Q: What is the starting design, and how does it sit on the target?

The target, a leucine-rich repeat domain-containing protein from Bacillota: MQMSSNNDFEIENGVLVKYTGAGGDVVIPDGVTSIGDWAFSRCEGLTSVTMPDSVTSIEDHAFCECTSLTSIVIPNGVTTIGDYMFHSCKSLTSVTIPDSVTSIGSVYLLIA

The binder, a nanobody: QVQLQESGGGSVQAGGSLRLSCVASGSNFSELGVDWYRQAPGKQRELVAGIRSYGLRLYGDFVKGRFTISRDNAKNTVYLQMDSLKPEDTAVYYCAAIEFEGHRPTETYWGHGTQVTVSS

Modelled complex:
């Protein structure tokens, strides 16, 4: 298990803009409210990620091409999930969608 | 233009199993995302499971490992295997097909639904 340091997280106004560490089991710092577009893109060493409960937004390409990612838990405050968020996550076979999610891509779960 | 037909619904006692099928026609099926939703009387529609063209499977939290989604592109069909059924699973189940342009969803097509009834 490899732990990332705070130097591996580029955070601006609560948005995780970029993770620059080597991967492994990554714990995102408390106080992050949004996982930015492309933040973990092509982090091929990322095997799991833990997000704080303060996260309410995850952008469309946040975990694109995380080829070793095997598990992810989506925080219960997240309301929207982009269809490409896990694109090319070759080791990730399924994701549980929390009840807080009201849309996946363009499909709105709480209407009609 | 995509047309969807659900089948496989019916009545079963609690603990039983059903397998739903969603057959698509009229489009490039292998490029579609396909979801199953359910709606019980007086309740809002909720996601049961989804499968994307690149293989990712989505499951609603209430599923808890009891259902499995799969697709057979040669038959233009998506399946929902439902095991360990509970009375709370009683609902009309709808399949939905999603077209994409790149990563952006552009159209959603809905089936007419199939009734699943689980008696205690």

A: Its CDR2 pairs backbone to backbone with the target's Thr93, Val95 and Ile97, and its Arg52 forms a salt bridge with target Asp83. CDR3 reaches the target's His61 and Tyr84, while framework Tyr37 rests on target Val107 and Leu109. Numbering is sequential along each chain. All structures and outcomes here are a model's predictions, plausible but unmeasured.

Q: Binder Tyr59, in CDR2, lies against target Ser94 and pairs its backbone with Val95 and Ile97. Is Tyr59Phe predicted to harm or help the complex?

A: Neither; it is roughly neutral and is not kept. Phenylalanine preserves those contacts, so the hydroxyl seems dispensable.

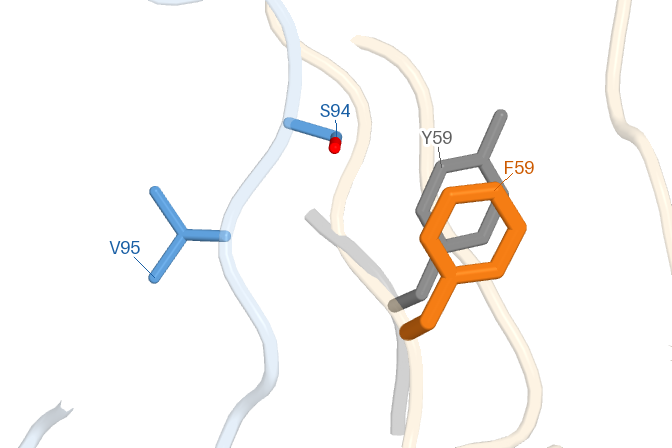
Tyr59Phe beside target Ser94 and Val95, with the old side chain gray, the new one orange and target residues blue. In every panel, a dashed line is a polar contact in that particular model; some don't hold up in repeat predictions, and the text doesn't count them.

Q: Binder Arg57, in CDR2, pairs its backbone with target Thr93 and Val95 and leans on Ser94. Does Arg57Thr undermine the running best?

A: Yes, it is predicted to do worse. Threonine keeps the pairing and adds hydrogen bonds to Thr93 and Ser94, but binder Tyr59 loses touch with Ser94. Branching close to the backbone may disturb the neighboring packing.

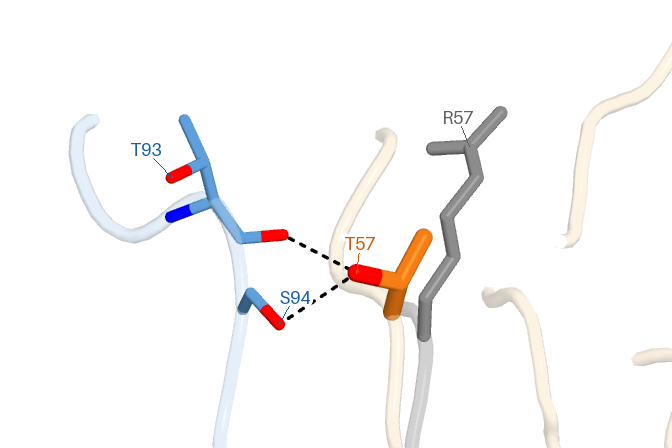
Arg57Thr beside target Thr93 and Ser94.

Q: CDR3's His103 rests on target His61 and Tyr84. Good or bad for predicted binding: His103Gly?

A: Neither, and the running best stands. Glycine only grazes target Asp83 and Tyr84, suggesting that the histidine's packing contributes little at this stage.

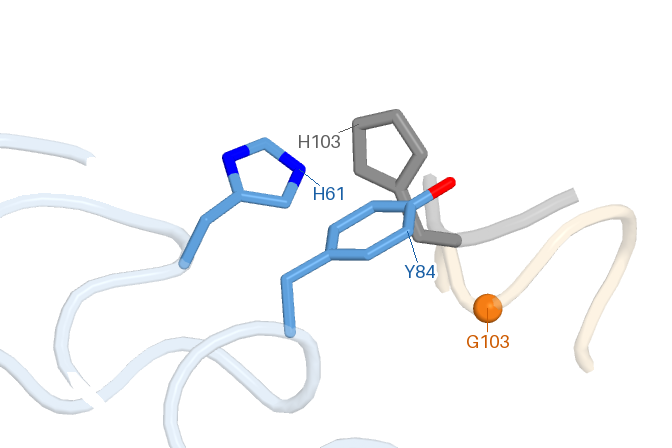
His103Gly near target His61 and Tyr84.

Q: Binder Arg57 lies along target Thr93 to Val95, and the backbone of CDR3's Gly102 hydrogen-bonds to target Tyr84. Could Arg57Ser + Gly102Leu cost some grip?

A: No, the predicted grip stays about the same, and neither mutation is kept. Serine retains arginine's contacts, while leucine finds no lasting partner. Unless the effects cancel, neither the positive charge nor the Tyr84 bond appears essential.

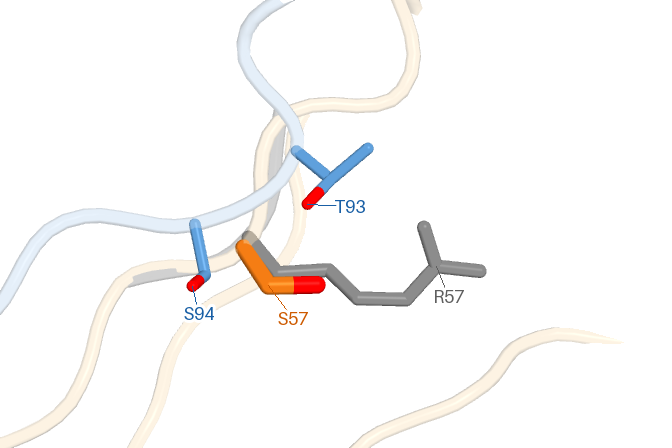
Arg57Ser beside target Thr93 and Ser94.

Q: In CDR2, Leu58 nestles against target Ile97 and Ile104, and Tyr59 runs along Ser94, Val95 and Ile97. Is Leu58Ile + Tyr59Arg harmful or helpful?

A: Very harmful, by prediction. The variant has no reliable placement on the target. Reshaping a hydrophobic contact or replacing a ring with a charge could each upset the paired strand, and this variant cannot separate them.

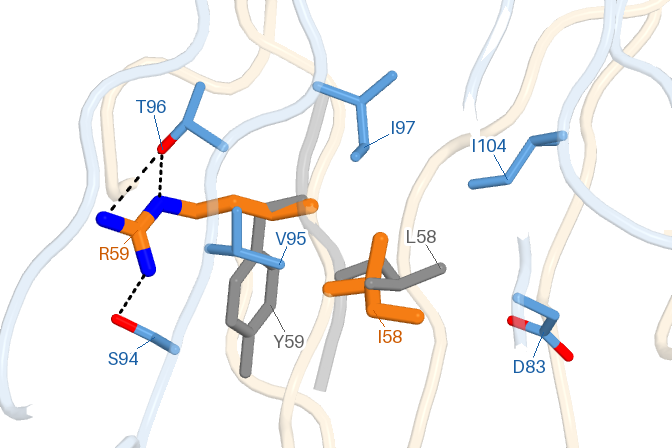
Leu58Ile + Tyr59Arg with target Asp83, Ser94, Val95, Thr96, Ile97 and Ile104.

Q: Binder Arg57 leans on target Ser94, and CDR3's Ile98 on target Val107. Does Arg57Tyr + Ile98Thr undermine what the running best does well?

A: No, it is predicted to build on it, and becomes the running best. Tyrosine keeps the backbone pairing and the Ser94 contact, threonine just brushes target Asp83, and binder Tyr54 gains packing against target Phe86. CDR2 may sit more snugly, though neither mutation can be credited alone.

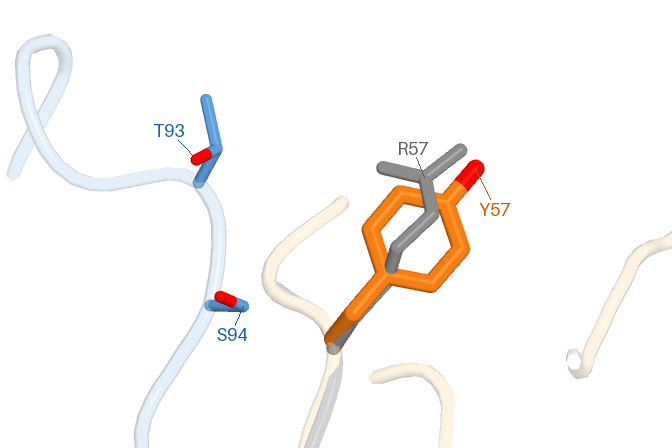
Arg57Tyr beside target Thr93 and Ser94.

Q: CDR2's Gly55 grazes target Thr93, and CDR3's Arg104 has no lasting target contact. Good or bad for binding: Gly55Leu + Arg104Lys?

A: Very bad, as predicted, with no dependable binding position. Lysine preserves the charge, so suspicion falls on losing glycine, which allows backbone turns that leucine resists. The pair leaves that unproven.

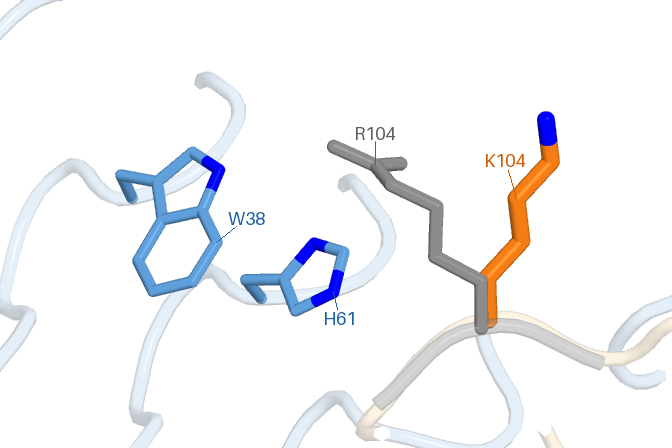
Arg104Lys laid onto the earlier design's pose, near target Trp38 and His61.

Q: Could Arg104Val alone, at that same CDR3 position with no firm target contact, cost the binder some grip?

A: No, the predicted grip tightens, and this is the new running best. Valine makes no lasting contact either, so contacts do not explain the gain. An indirect effect on the loop's shape or charge is possible.

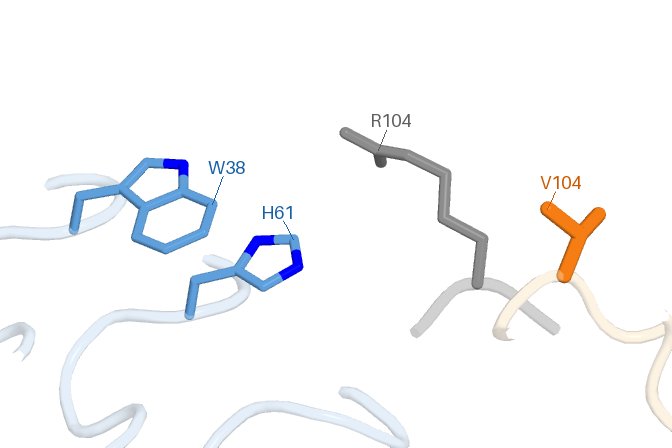
Arg104Val near target Trp38 and His61.

Q: Binder Gly55 and Gly102 now lightly touch target Thr93 and Tyr84, respectively. Is Gly55Asp + Gly102Val harmful or helpful?

A: It is predicted to be very harmful. Aspartate still only skims Thr93, and valine has no steady partner. Binder Tyr54 loses its packing on target Tyr84, and binder Leu56 on Val95. Since position 102 tolerated leucine earlier, the likelier cause is a CDR2 turn that needs Gly55, though neither mutation is isolated.

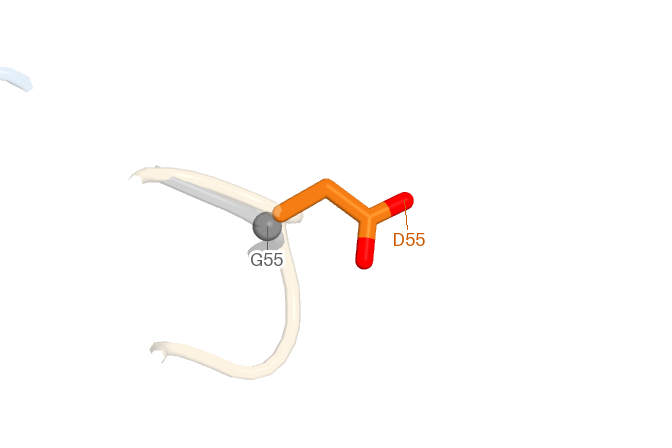
Gly55Asp, with no target residue close enough to be drawn.

Q: CDR2's Tyr54 hydrogen-bonds to the backbone of target Asp83 and lies against Tyr84, Phe86 and His87. CDR3's Phe100 covers target Asp83 and Tyr84. Does Tyr54Arg + Phe100Val undermine the running best?

A: Yes, severely, in the prediction. Neither new residue holds a contact, and the binder shifts. Its Arg52 loses the salt bridge to Asp83, and its Tyr37 and Gln44 come off target Val107 and Leu110. The original rings probably anchor the binder together on this largely aromatic patch.

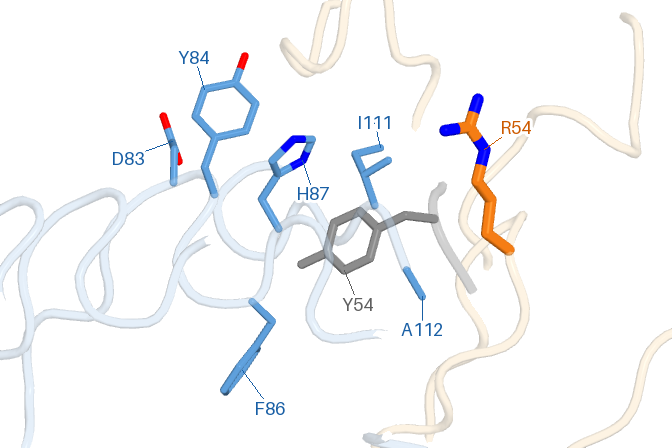
Tyr54Arg with target residues including Asp83, Tyr84, Phe86 and His87.

Q: Take those same binder rings, both resting on target Tyr84. Good or bad for binding: Tyr54Ile + Phe100Tyr?

A: The prediction is very bad. Neither replacement settles on the target, and the salt bridge goes, along with the packing of binder Leu56 on Val95 and binder Pro105 on Ser106. Isoleucine may be a poor substitute for a flat ring, but the added hydroxyl at 100 could share the blame.

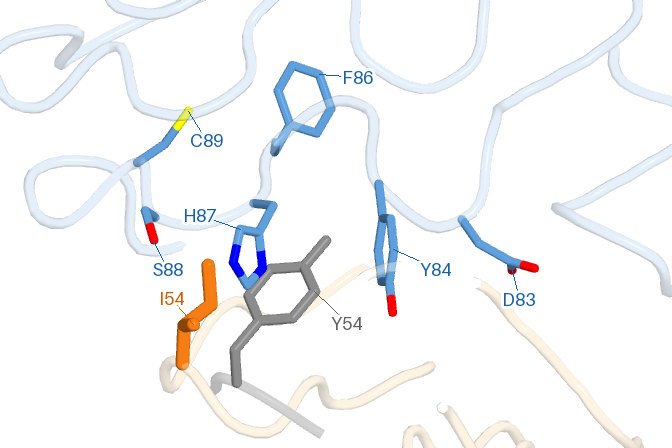
Tyr54Ile with target residues including Asp83, Tyr84, Phe86 and His87.

Q: CDR2's Leu56 sits against target Phe86 and Leu92 through Val95, while binder Phe100 covers Asp83 and Tyr84. Could Leu56Asn + Phe100Asn cost some grip?

A: Yes, the predicted grip loosens greatly, leaving no trustworthy arrangement of the complex. Polar amides presumably replace this hydrophobic packing poorly, although each mutation's share is unknown.

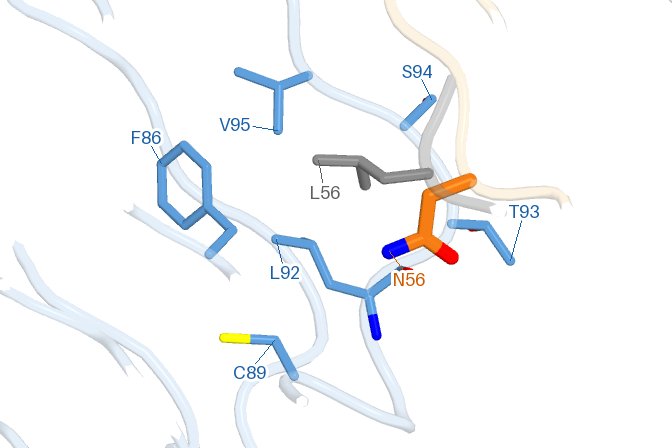
Leu56Asn laid onto the earlier design's pose, among target residues including Phe86, Leu92 and Val95.

Q: Binder Leu58 now rests on target Ile97. Is Leu58Ile alone harmful or helpful?

A: Very harmful, by prediction, with no reliable placement. Isoleucine is just as large and similarly greasy but branches nearer the backbone, so shape probably matters here. This mutation could also account for the earlier loss alongside Tyr59Arg.

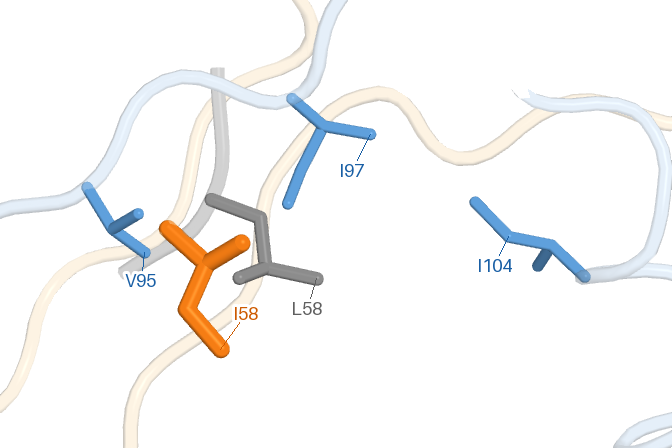
Leu58Ile near target Val95, Ile97 and Ile104.

Q: Binder Tyr54 spans target Asp83, Tyr84, Phe86 and His87, and CDR3's Thr108 skims target Ser106 and Val107. Does Tyr54Ser + Thr108Ser undermine the running best?

A: Yes, it is predicted to be far worse, with no settled position on the target. Serine at 54 keeps a hydroxyl but lacks the ring's reach and surface. That seems a likelier cause than trimming the marginal Thr108.

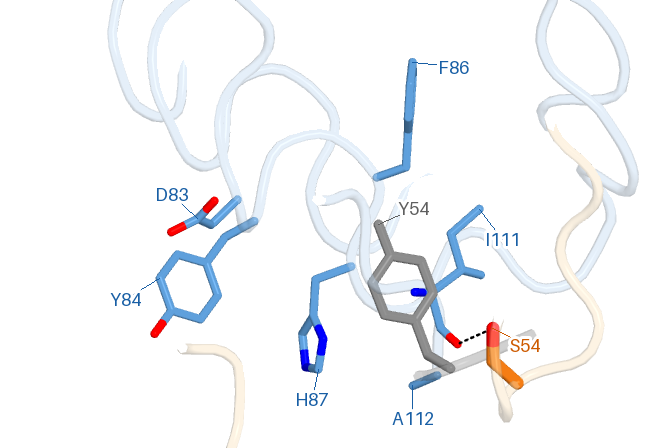
Tyr54Ser with target residues including Asp83, Tyr84, Phe86 and His87.

Q: Good or bad for binding: Tyr54Glu by itself, replacing the binder's ring on that same patch?

A: Very bad in the prediction, again without a dependable complex. Changing this position alone is enough. Glutamate might be repelled by target Asp83, but the missing ring is the explanation that also fits arginine, isoleucine and serine.

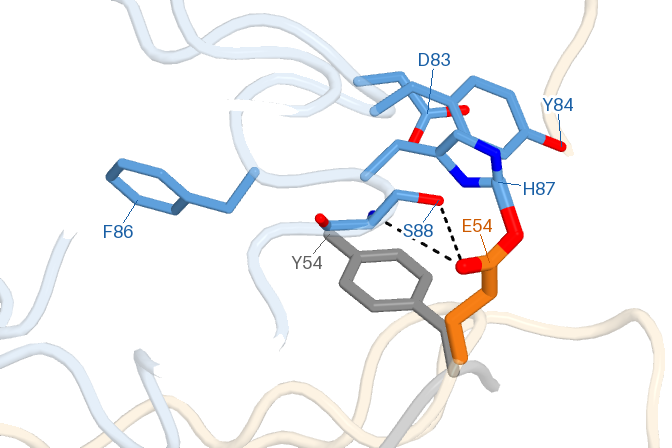
Tyr54Glu with target residues including Asp83, Tyr84, Phe86 and His87.

Q: CDR1's Gly33 has no regular target contact, and binder Tyr59 pairs its backbone with target Val95 and Ile97. Could Gly33Asp + Tyr59Phe cost some grip?

A: No, the predicted grip tightens, making this the running best. Phe59 keeps the pairing and rests on Ser94, binder His103 gains packing on target His61, and binder Asp61 is no longer close to the like-charged target Asp99. Yet Asp33 lands near target Asp83, which loses its salt bridge with Arg52 and its hydrogen bond with Tyr54. These mixed contacts do not clearly explain the gain. Tyr59Phe was neutral earlier, hinting at Asp33 or the combination, but that was in a different background.

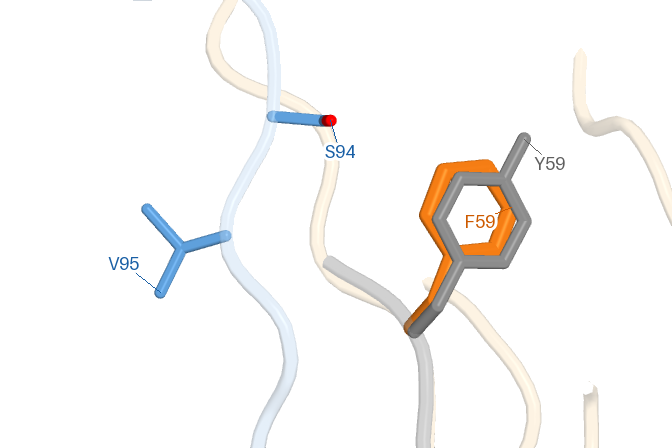
Tyr59Phe beside target Ser94 and Val95.

Q: Binder Phe100 still covers target Asp83 and Tyr84. Is Phe100Tyr alone harmful or helpful?

A: It is predicted to be harmful and is not kept. Tyrosine retains the packing and hydrogen-bonds to Asp83, which binder Pro105 now touches and binder Asp33 no longer neighbors. However, binder Ser53 loses a hydrogen bond to Tyr84. Accommodating the hydroxyl may cost more than its new bond returns.

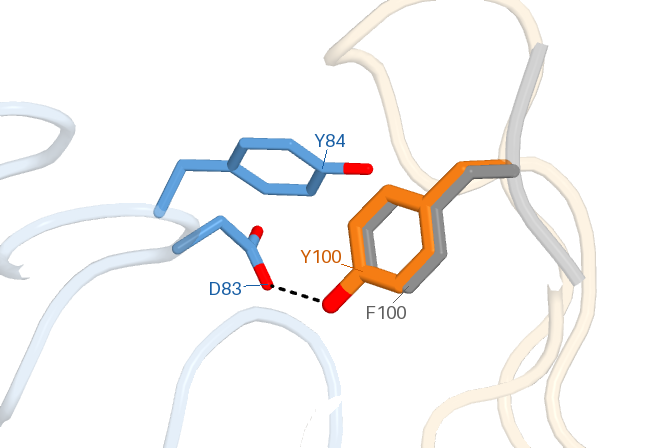
Phe100Tyr beside target Asp83 and Tyr84.

Q: Which design comes out best overall?

A: The one carrying Gly33Asp + Arg57Tyr + Tyr59Phe + Ile98Thr + Arg104Val. It is predicted to bind far better than the start, with a confidently modelled interface.

Its sequence: QVQLQESGGGSVQAGGSLRLSCVASGSNFSELDVDWYRQAPGKQRELVAGIRSYGLYLFGDFVKGRFTISRDNAKNTVYLQMDSLKPEDTAVYYCAATEFEGHVPTETYWGHGTQVTVSS

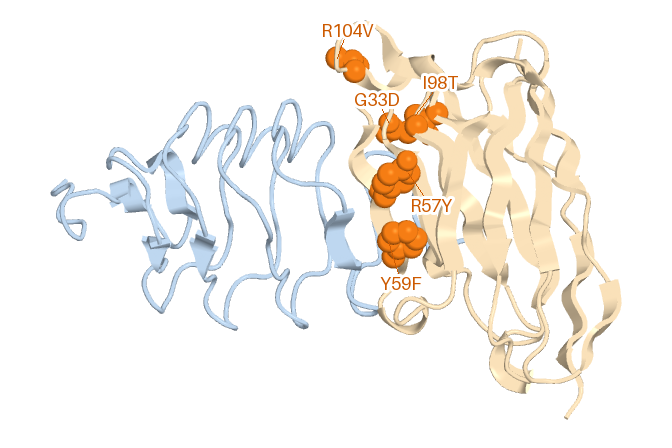
The final complex, with the target pale blue, the binder pale orange and side chains that differ from the start as orange spheres.

Q: What does this target want from a binder?

A: The predictions favor a CDR2 whose positions 57 and 59 pair backbone to backbone with target Thr93, Val95 and Ile97. Aromatic side chains suit both positions. Binder Leu58 belongs against target Ile97, and Tyr54 against Tyr84, Phe86 and His87, while Phe100 covers Asp83 and Tyr84. Paired mutations also suggest keeping Gly55 for the turn and a hydrophobic Leu56 against target Phe86 and Leu92. Valine is favored over arginine at binder position 104, despite having no steady contact, and the salt bridge to Asp83 appears expendable.

The predictions argue against removing the ring at 54, branching near the backbone at 57 or 58, and adding a hydroxyl at 100. Here, side chains that fit closely seem to count for more than extra hydrogen bonds.